The target is a DUF559 domain-containing protein from Parvularcula marina.

Target sequence: MRTYQKHGSSQMADLAENRLAECLERAARGEARFVRGARLGPHMVDFFCMEARLVVELDCAPLRTESARTAHRLRLRSLEQRGYRVLRFWADHVEAAPASVERLVRQALGRGRRPLRHATPAPMPIAA

Starting binder sequence: MSEEYDARVFLDEDGDVYLNHPDSNGLIPDDSEVVKEVEVSREEFIRLLKYDDEELREWVESQ

Predicted complex (target, then binder):
């Protein structure tokens, strides 16, 4: 039996996710847009900005089994190989320092116009 | 030991500091722009959030 479940329905996780959404809206400054709950290949991600190919996710349970950590790393690699950049924030980071989250997202959005490290480098640019 | 739990802190050529969760790759500068990279525990990462920009840069430079 397969069910889709967003991470945790705890009150803390819901509040942190809403605060993250607010940080993303402020960082975007009307120039970019984040979609909540996007599907990218086999992955359901928390937030996605198509303009920057940027995924943003909340981490509500930072200590996990070794197999859970391995699964998260493989997920990151899969998204990276598909050309997406991934930001992940601990819930207590979002709670304690939302301005820091906003700034980091803005930095990532500014770099979204540059090739990712794992993206195929652009061929030689057209002379212009 | 557990590199998967260490956050990564980068200092670039412009003096900007980037704080990355262990499972993040969206704020990793190009190699040519990286002056220094420091791995920190989650506890250290949260403590660094209290630093202003100058304090953070100086902290990274001292590592």
């Amino acid at each position: 039996m397969r069910t889709y479940q967003k991470h945790g329905s705890s009150q803390m996780a819901d509040l942190a996710e809403n605060r993250l959404a607010e940080c993303l809206e402020r960082a975007a400054r009307g120039e970019a847009r984040f979609v909540r709950g996007a599907r990218l290949g086999p992955h359901m991600v928390d937030f996605f900005c198509m303009e920057a190919r940027l995924v943003v996710e909340l981490d509500c349970a930072p200590l996990r089994t070794e197999s859970a950590r391995t699964a998260h790393r493989l997920r990151l690699r899969s998204l990276e190989q598909r050309g997406y950049r991934v930001l992940r924030f601990w819930a207590d980071h979002v709670e304690a320092a939302p301005a820091s989250v906003e700034r980091l997202v803005r930095q990532a959005l500014g770099r979204g116009r540059r090739p990712l490290r794992h993206a195929t480098p652009a061929p030689m640019p057209i002379a212009a | 030991m557990s590199e998967e739990y260490d956050a990564r802190v980068f200092l670039d050529e412009d003096g900007d500091v980037y704080l990355n969760h262990p499972d993040s790759n969206g704020l990793i500068p190009d190699d040519s722009e990286v002056v220094k990279e420091v791995e920190v525990s989650r506890e250290e990462f949260i403590r660094l959030l209290k630093y202003d920009d100058e304090e953070l840069r100086e902290w990274v430079e001292s590592q």

All structures and binding outcomes here are computed predictions, not measurements.

## Round 1: Position 53

Q: The binder's Asp53, in helix 2, has no steady contact with the target. What does Asp53Glu do?

A: Predicted affinity is essentially unchanged, so the starting design remains the template on which mutations are made. The longer glutamate only grazes the target's Arg103, probably too lightly to matter.

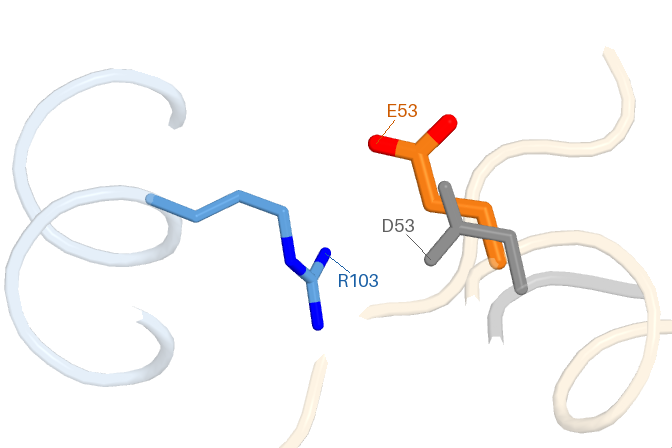
Asp53Glu near Arg103, with the old side chain gray, the new one orange and target residues blue. Only one of the repeated predictions is pictured each time, with dashes for its possible hydrogen bonds; the text follows the consensus of the predictions, so the two can differ.

## Round 2: Position 46

Q: Ile46, in binder helix 1, rests against the target's His93. How does Ile46Leu fare?

A: It is predicted to weaken binding and is not kept. Leucine lies against the target's Asp92 instead. Moving the branch point may cost a snug fit against the histidine ring.

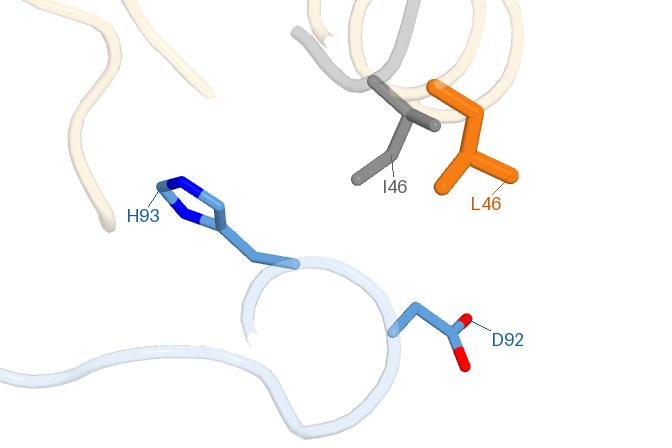
Ile46Leu with the target's Asp92 and His93.

## Round 3: Positions 18 and 24

Q: The binder's Tyr18, on strand 2, brushes the target's Gln107, while loop residue Ser24 hydrogen-bonds to the backbone of the target's Arg88. What follows from Tyr18Phe+Ser24Leu?

A: The pair is strongly disfavored by the calculation and is dropped. No reliable binding arrangement emerges. Leucine cannot make serine's side-chain hydrogen bond and may crowd the target's strand, but neither mutation is tested alone.

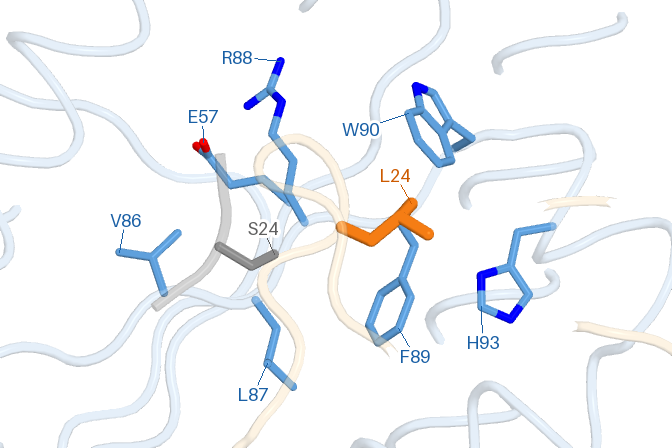
Ser24Leu, laid onto the earlier design's pose, near the target's Val86, Leu87, Arg88, Phe89 and Trp90.

## Round 4: Positions 45 and 49

Q: In binder helix 1, Phe45 contacts the target's Trp90 and His93, and Leu49 contacts His93 and Ala97. What is the effect of Phe45Trp+Leu49Ser?

A: Predicted affinity falls, and the template stands. Trp45 keeps the same partners, while Ser49 touches His93 and bonds to the target's Ser100 through its backbone. The binder shifts, its His21 stops packing against the target's Asp59, and its Asp23 approaches that like charge. Extra bulk at 45 or lost nonpolar surface at 49 could be responsible.

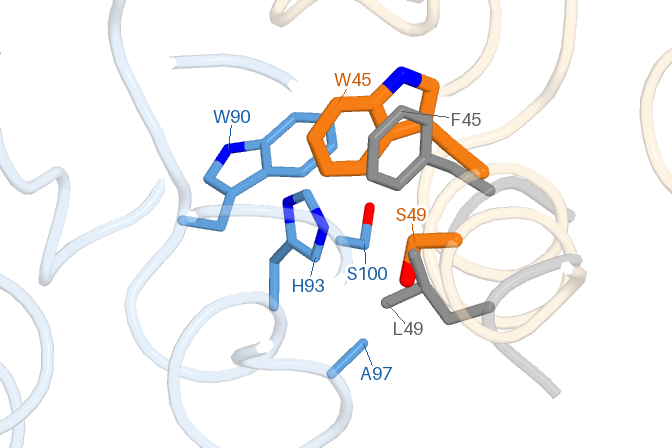
Phe45Trp+Leu49Ser with the target's Trp90, His93, Ala97 and Ser100.

## Round 5: Positions 21 and 24

Q: The binder's loop residue His21 hydrogen-bonds to the target's Asp59 and Trp90 and nestles against both, plus Arg88 and Phe89. Nearby Ser24 bonds to the Arg88 backbone. How does His21Val+Ser24Trp turn out?

A: It is expected to reduce affinity sharply and is discarded. The binder can no longer be placed with confidence. Valine lacks histidine's polar ring and tryptophan is far larger than serine, so either could disrupt this close-fitting loop.

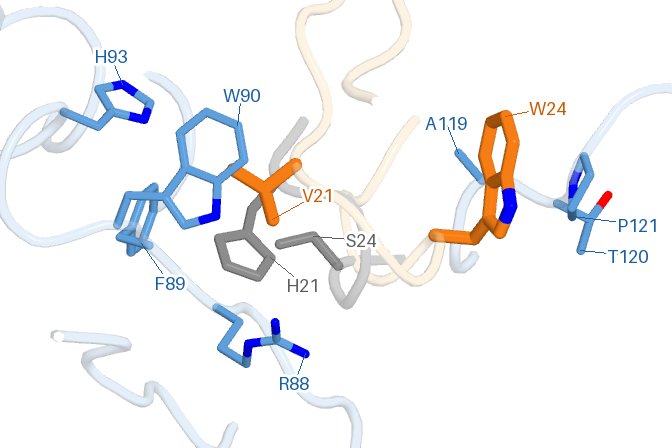
His21Val+Ser24Trp with the target's Arg88, Phe89, Trp90 and His93.

## Round 6: Position 23

Q: Asp23, in the same binder loop, lightly touches the target's His72, Leu76, Val86 and Arg88. What does Asp23Glu change?

A: The calculation finds it about neutral, so aspartate stays. Glutamate forms salt bridges with the target's Arg64 and Arg88 and leans on His72, but also nears the target's acidic Asp59. Attraction and repulsion may cancel.

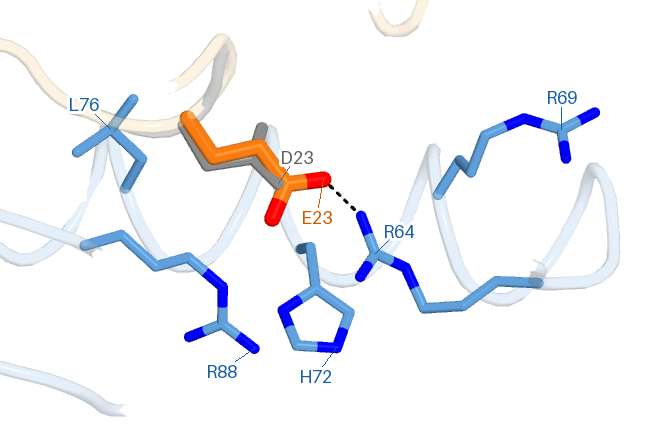
Asp23Glu with the target's Arg64, Arg69, His72, Leu76 and Arg88.

## Round 7: Position 5

Q: Tyr5, in the binder's N-terminal loop, lies against the target's Arg69. What comes of Tyr5Phe?

A: The mutation is computed to be unfavorable and is left behind. The ring now contacts the target's Arg64, as does the binder's Pro22, and the binder's Asp23 gains a salt bridge to Arg64 and a hydrogen bond to the target's His72. Despite these additions, a wholly nonpolar side chain may suit this charged patch poorly.

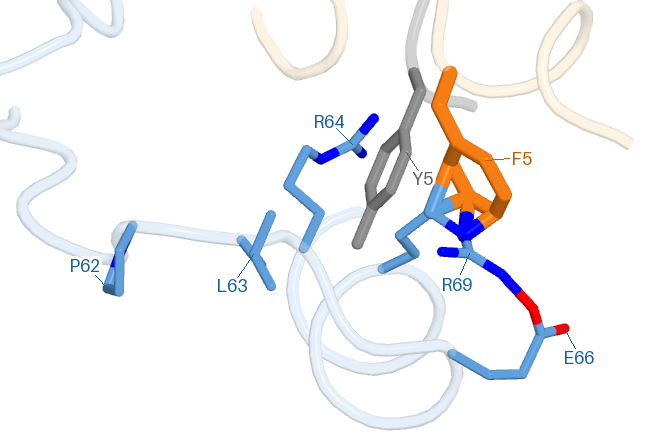
Tyr5Phe with the target's Pro62, Leu63, Arg64, Glu66 and Arg69.

## Round 8: Positions 22 and 42

Q: The binder's loop residue Pro22 sits against the target's Trp90. Arg42, in binder helix 1, touches the target's Pro62 and Trp90 and forms a salt bridge with Asp92. How does Pro22Glu+Arg42Met fare?

A: Predicted affinity falls steeply, and the template is unchanged. No dependable docking is found. Losing proline may loosen the loop, and methionine cannot form the salt bridge, but their separate costs are unknown.

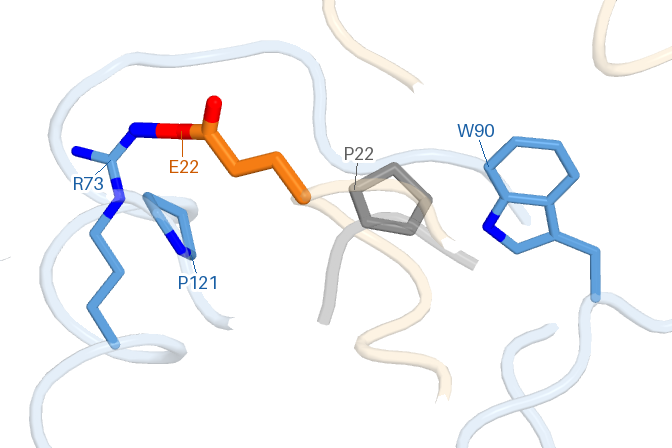
Pro22Glu with the target's Arg73, Trp90 and Pro121.

## Round 9: Position 26

Q: The binder's loop residue Gly26 uses its backbone to hydrogen-bond with the target's Arg85 and the backbone of Val86. What does Gly26Tyr do?

A: The calculation disfavors it, so glycine stays. The binder moves, and tyrosine settles among the target's Leu87, Phe89, His93 and Leu104, bonding to His93. Position 26 loses its backbone bonds, and the binder's His21 loses its hold on the target's Asp59 and Arg88. The ring probably cannot fit the original arrangement.

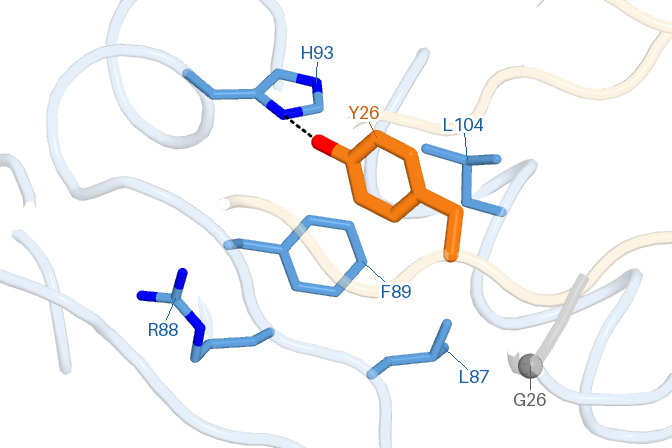
Gly26Tyr, with the old binder laid onto the new pose, near the target's Leu87, Arg88, Phe89, His93 and Leu104.

## Round 10: Position 45

Q: The binder's Phe45 presses against the target's Trp90 and His93. What happens with Phe45Leu alone?

A: It is predicted to weaken binding and is not adopted. The binder's placement becomes uncertain, so new contacts cannot be assigned. Leucine is smaller and lacks the flat face that likely suits these two target rings.

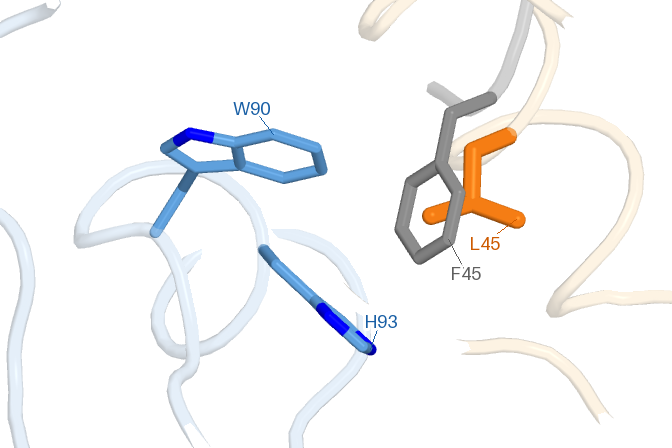
Phe45Leu with the target's Trp90 and His93.

## Round 11: Position 5

Q: The binder's Tyr5 still rests on the target's Arg69. What is the effect of Tyr5Asp?

A: Predicted affinity rises, and this variant becomes the template. Asp5 forms a salt bridge with the target's Arg64, while the binder's Asp23 also pairs with Arg64 and touches the target's His72. Asp23 made similar gains with Tyr5Phe, so the negative charge at position 5 is the likelier explanation.

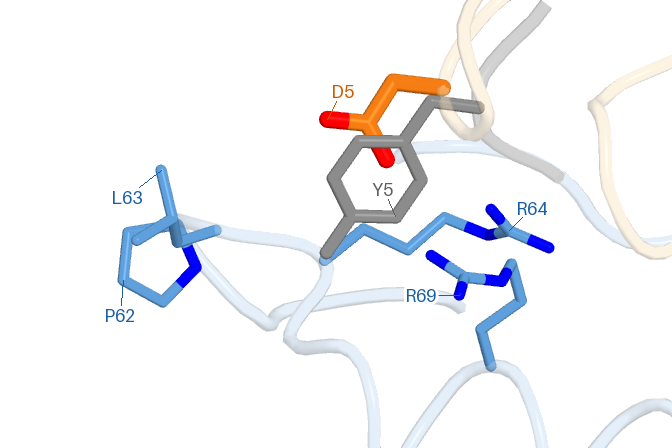
Tyr5Asp with the target's Pro62, Leu63, Arg64 and Arg69.

## Round 12: Positions 4 and 5

Q: The binder's Glu4 touches the target's Arg69 and makes a backbone hydrogen bond to Arg64, which also pairs with the binder's Asp5. How does Glu4Asp+Asp5Ala turn out?

A: The pair is computed to be unfavorable, so Glu4 and Asp5 remain. Neither new residue keeps a steady target contact. Shortening one acid and removing the other probably releases this loop from the arginines, though their shares cannot be separated.

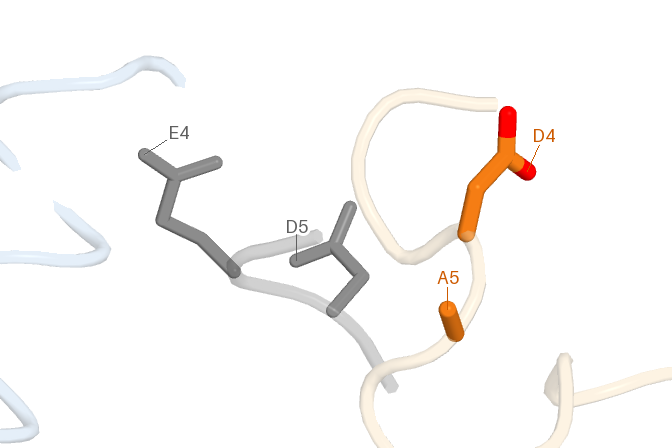
Glu4Asp+Asp5Ala, with the old binder laid onto the new pose and no target residue close enough to draw.

## Round 13: Positions 27 and 42

Q: The binder's loop residue Leu27 fits against the target's Leu87, Leu104, Gln107 and Ala108, while its Arg42 touches the target's Trp90 and pairs with Asp92. What follows from Leu27His+Arg42His?

A: The combination is expected to reduce affinity and is set aside. His27 hydrogen-bonds to Gln107 but loses Ala108, and His42 swaps the Asp92 salt bridge for a hydrogen bond. The binder's Leu19 also leaves Leu104. Either a polar ring in a greasy patch or the lost charge pairing could explain the result.

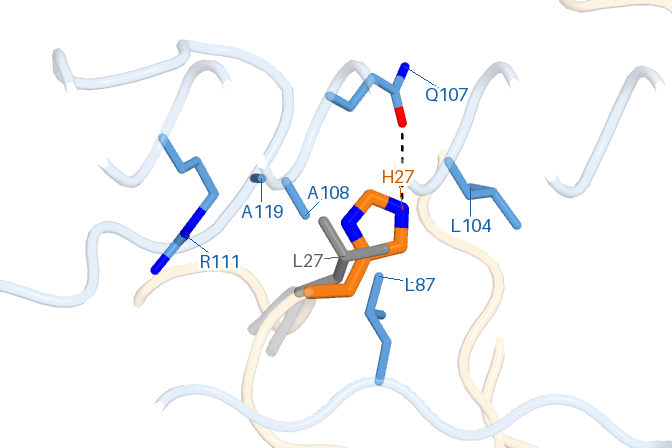
Leu27His with the target's Leu87, Leu104, Gln107 and Ala108.

## Round 14: Position 27

Q: The binder's Leu27 spans the target's Leu87, Leu104, Gln107 and Ala108. What does Leu27Val do?

A: Predicted affinity falls, and leucine is retained. Valine reaches only Gln107 and Ala108. The binder's Asn25 gains a hydrogen bond to the target's Glu80, but binder residues Leu19 and Gly26 lose contact with Leu104 and their bond to Arg85, respectively. Valine seems too short to fill the patch.

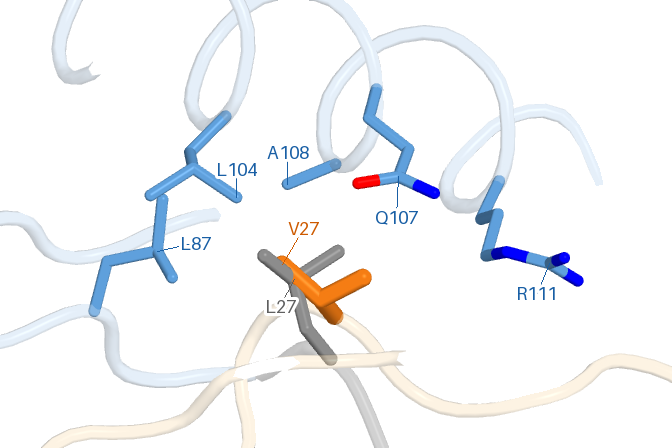
Leu27Val with the target's Leu87, Leu104, Gln107 and Ala108.

## Round 15: Positions 18 and 53

Q: In the current template, the binder's Tyr18 lies against and hydrogen-bonds to the target's Arg111, and its Asp53 grazes the target's Arg103. How does Tyr18Met+Asp53Glu fare?

A: The pair is predicted to strengthen binding, and both mutations enter the template. Glu53 forms a salt bridge with Arg103, while Met18 only brushes the target's Leu104, Gln107 and Arg111. The binder's Asp12 now pairs with Arg111, and its Arg42 bonds to the backbone of the target's Ala61. The new salt bridges may account for the gain. Asp53Glu alone was neutral on an earlier template and Tyr18Met is untested alone, so neither earns sole credit.

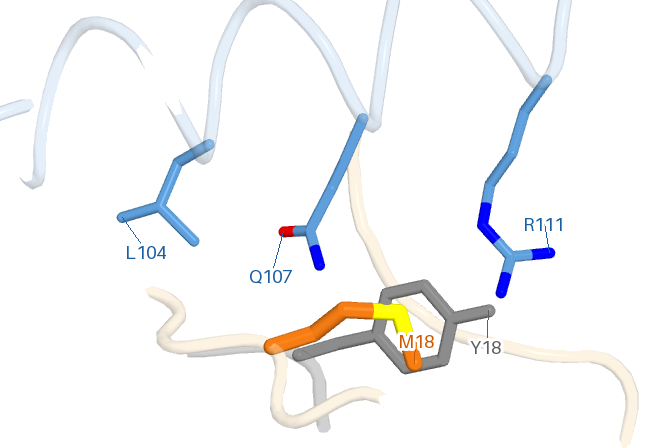
Tyr18Met with the target's Leu104, Gln107 and Arg111.

## Round 16: Position 16

Q: Asp16, on binder strand 2, makes only glancing contact with the target's Gln107. What comes of Asp16Leu?

A: It is strongly disfavored by the calculation and is not carried forward. Leucine makes the same glancing contact, which does not explain the result. Elsewhere, the binder's Asp5, Val17 and Arg42 lose bonds to the target's Arg64, Arg103 and Ala61, respectively. Aspartate may support the binder's own structure or complement the nearby positive charge.

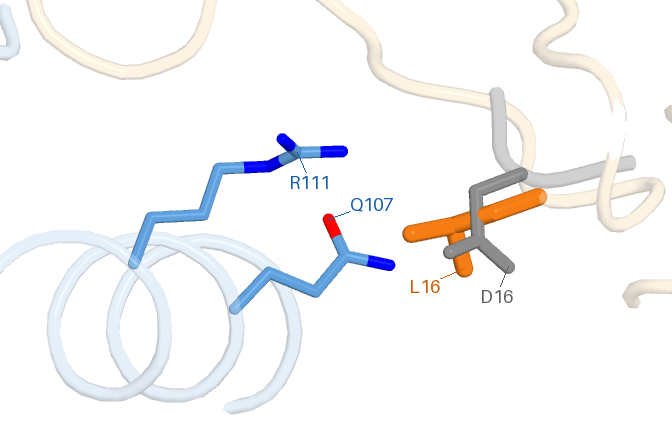
Asp16Leu with the target's Gln107 and Arg111.

## Round 17: Position 49

Q: Leu49, in binder helix 1, contacts the target's His93 and Ala97. What is the effect of Leu49Val?

A: It is expected to enhance affinity and joins the template. Valine keeps both partners, while the binder's Val17, Asp23 and Arg42 lose hydrogen bonds to the target's Arg103, His72 and Ala61, respectively. A smaller nonpolar group may sit more comfortably, but the contacts do not explain the gain.

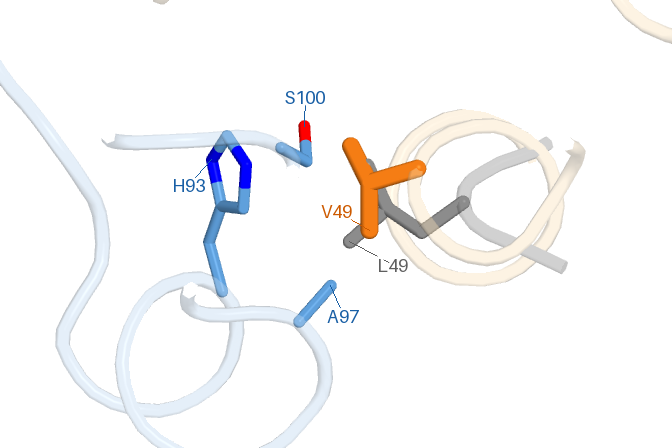
Leu49Val with the target's His93, Ala97 and Ser100.

## What the target wants

The best design carries Tyr5Asp+Tyr18Met+Leu49Val+Asp53Glu. Its interface is modelled with confidence, and its predicted binding is far stronger than the starting design's.

Final binder sequence: MSEEDDARVFLDEDGDVMLNHPDSNGLIPDDSEVVKEVEVSREEFIRLVKYDEEELREWVESQ

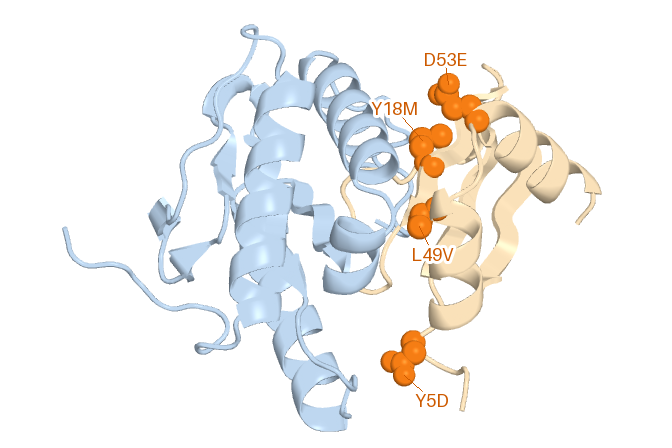
The whole final complex, with the target pale blue, the binder pale orange and side chains that differ from the start as orange spheres.

The predictions favor preserving the binder's central loop: polar His21 against the target's Asp59 and Trp90, Pro22 on Trp90, small Ser24 at the Arg88 backbone, and Asn25 and Gly26 along Val86. Leu27 supplies the nonpolar reach to the target's Leu87 and Leu104.

In binder helix 1, they favor positive Arg42 opposite the target's Asp92, aromatic Phe45 against Trp90 and His93, Ile46 beside His93, and compact Val49 at Ala97. Around this core, they favor binder acids facing target arginines: Glu4 and Asp5 at Arg64 and Arg69, Asp12 at Arg111, and Glu53 at Arg103, the last gained together with Met18.

The calculations argue against bulk at binder position 26, a shorter side chain at 27, phenylalanine at 5, and leucine at 16, 45 or 46. Large residues at 24 also look risky, although they are tried only alongside other mutations.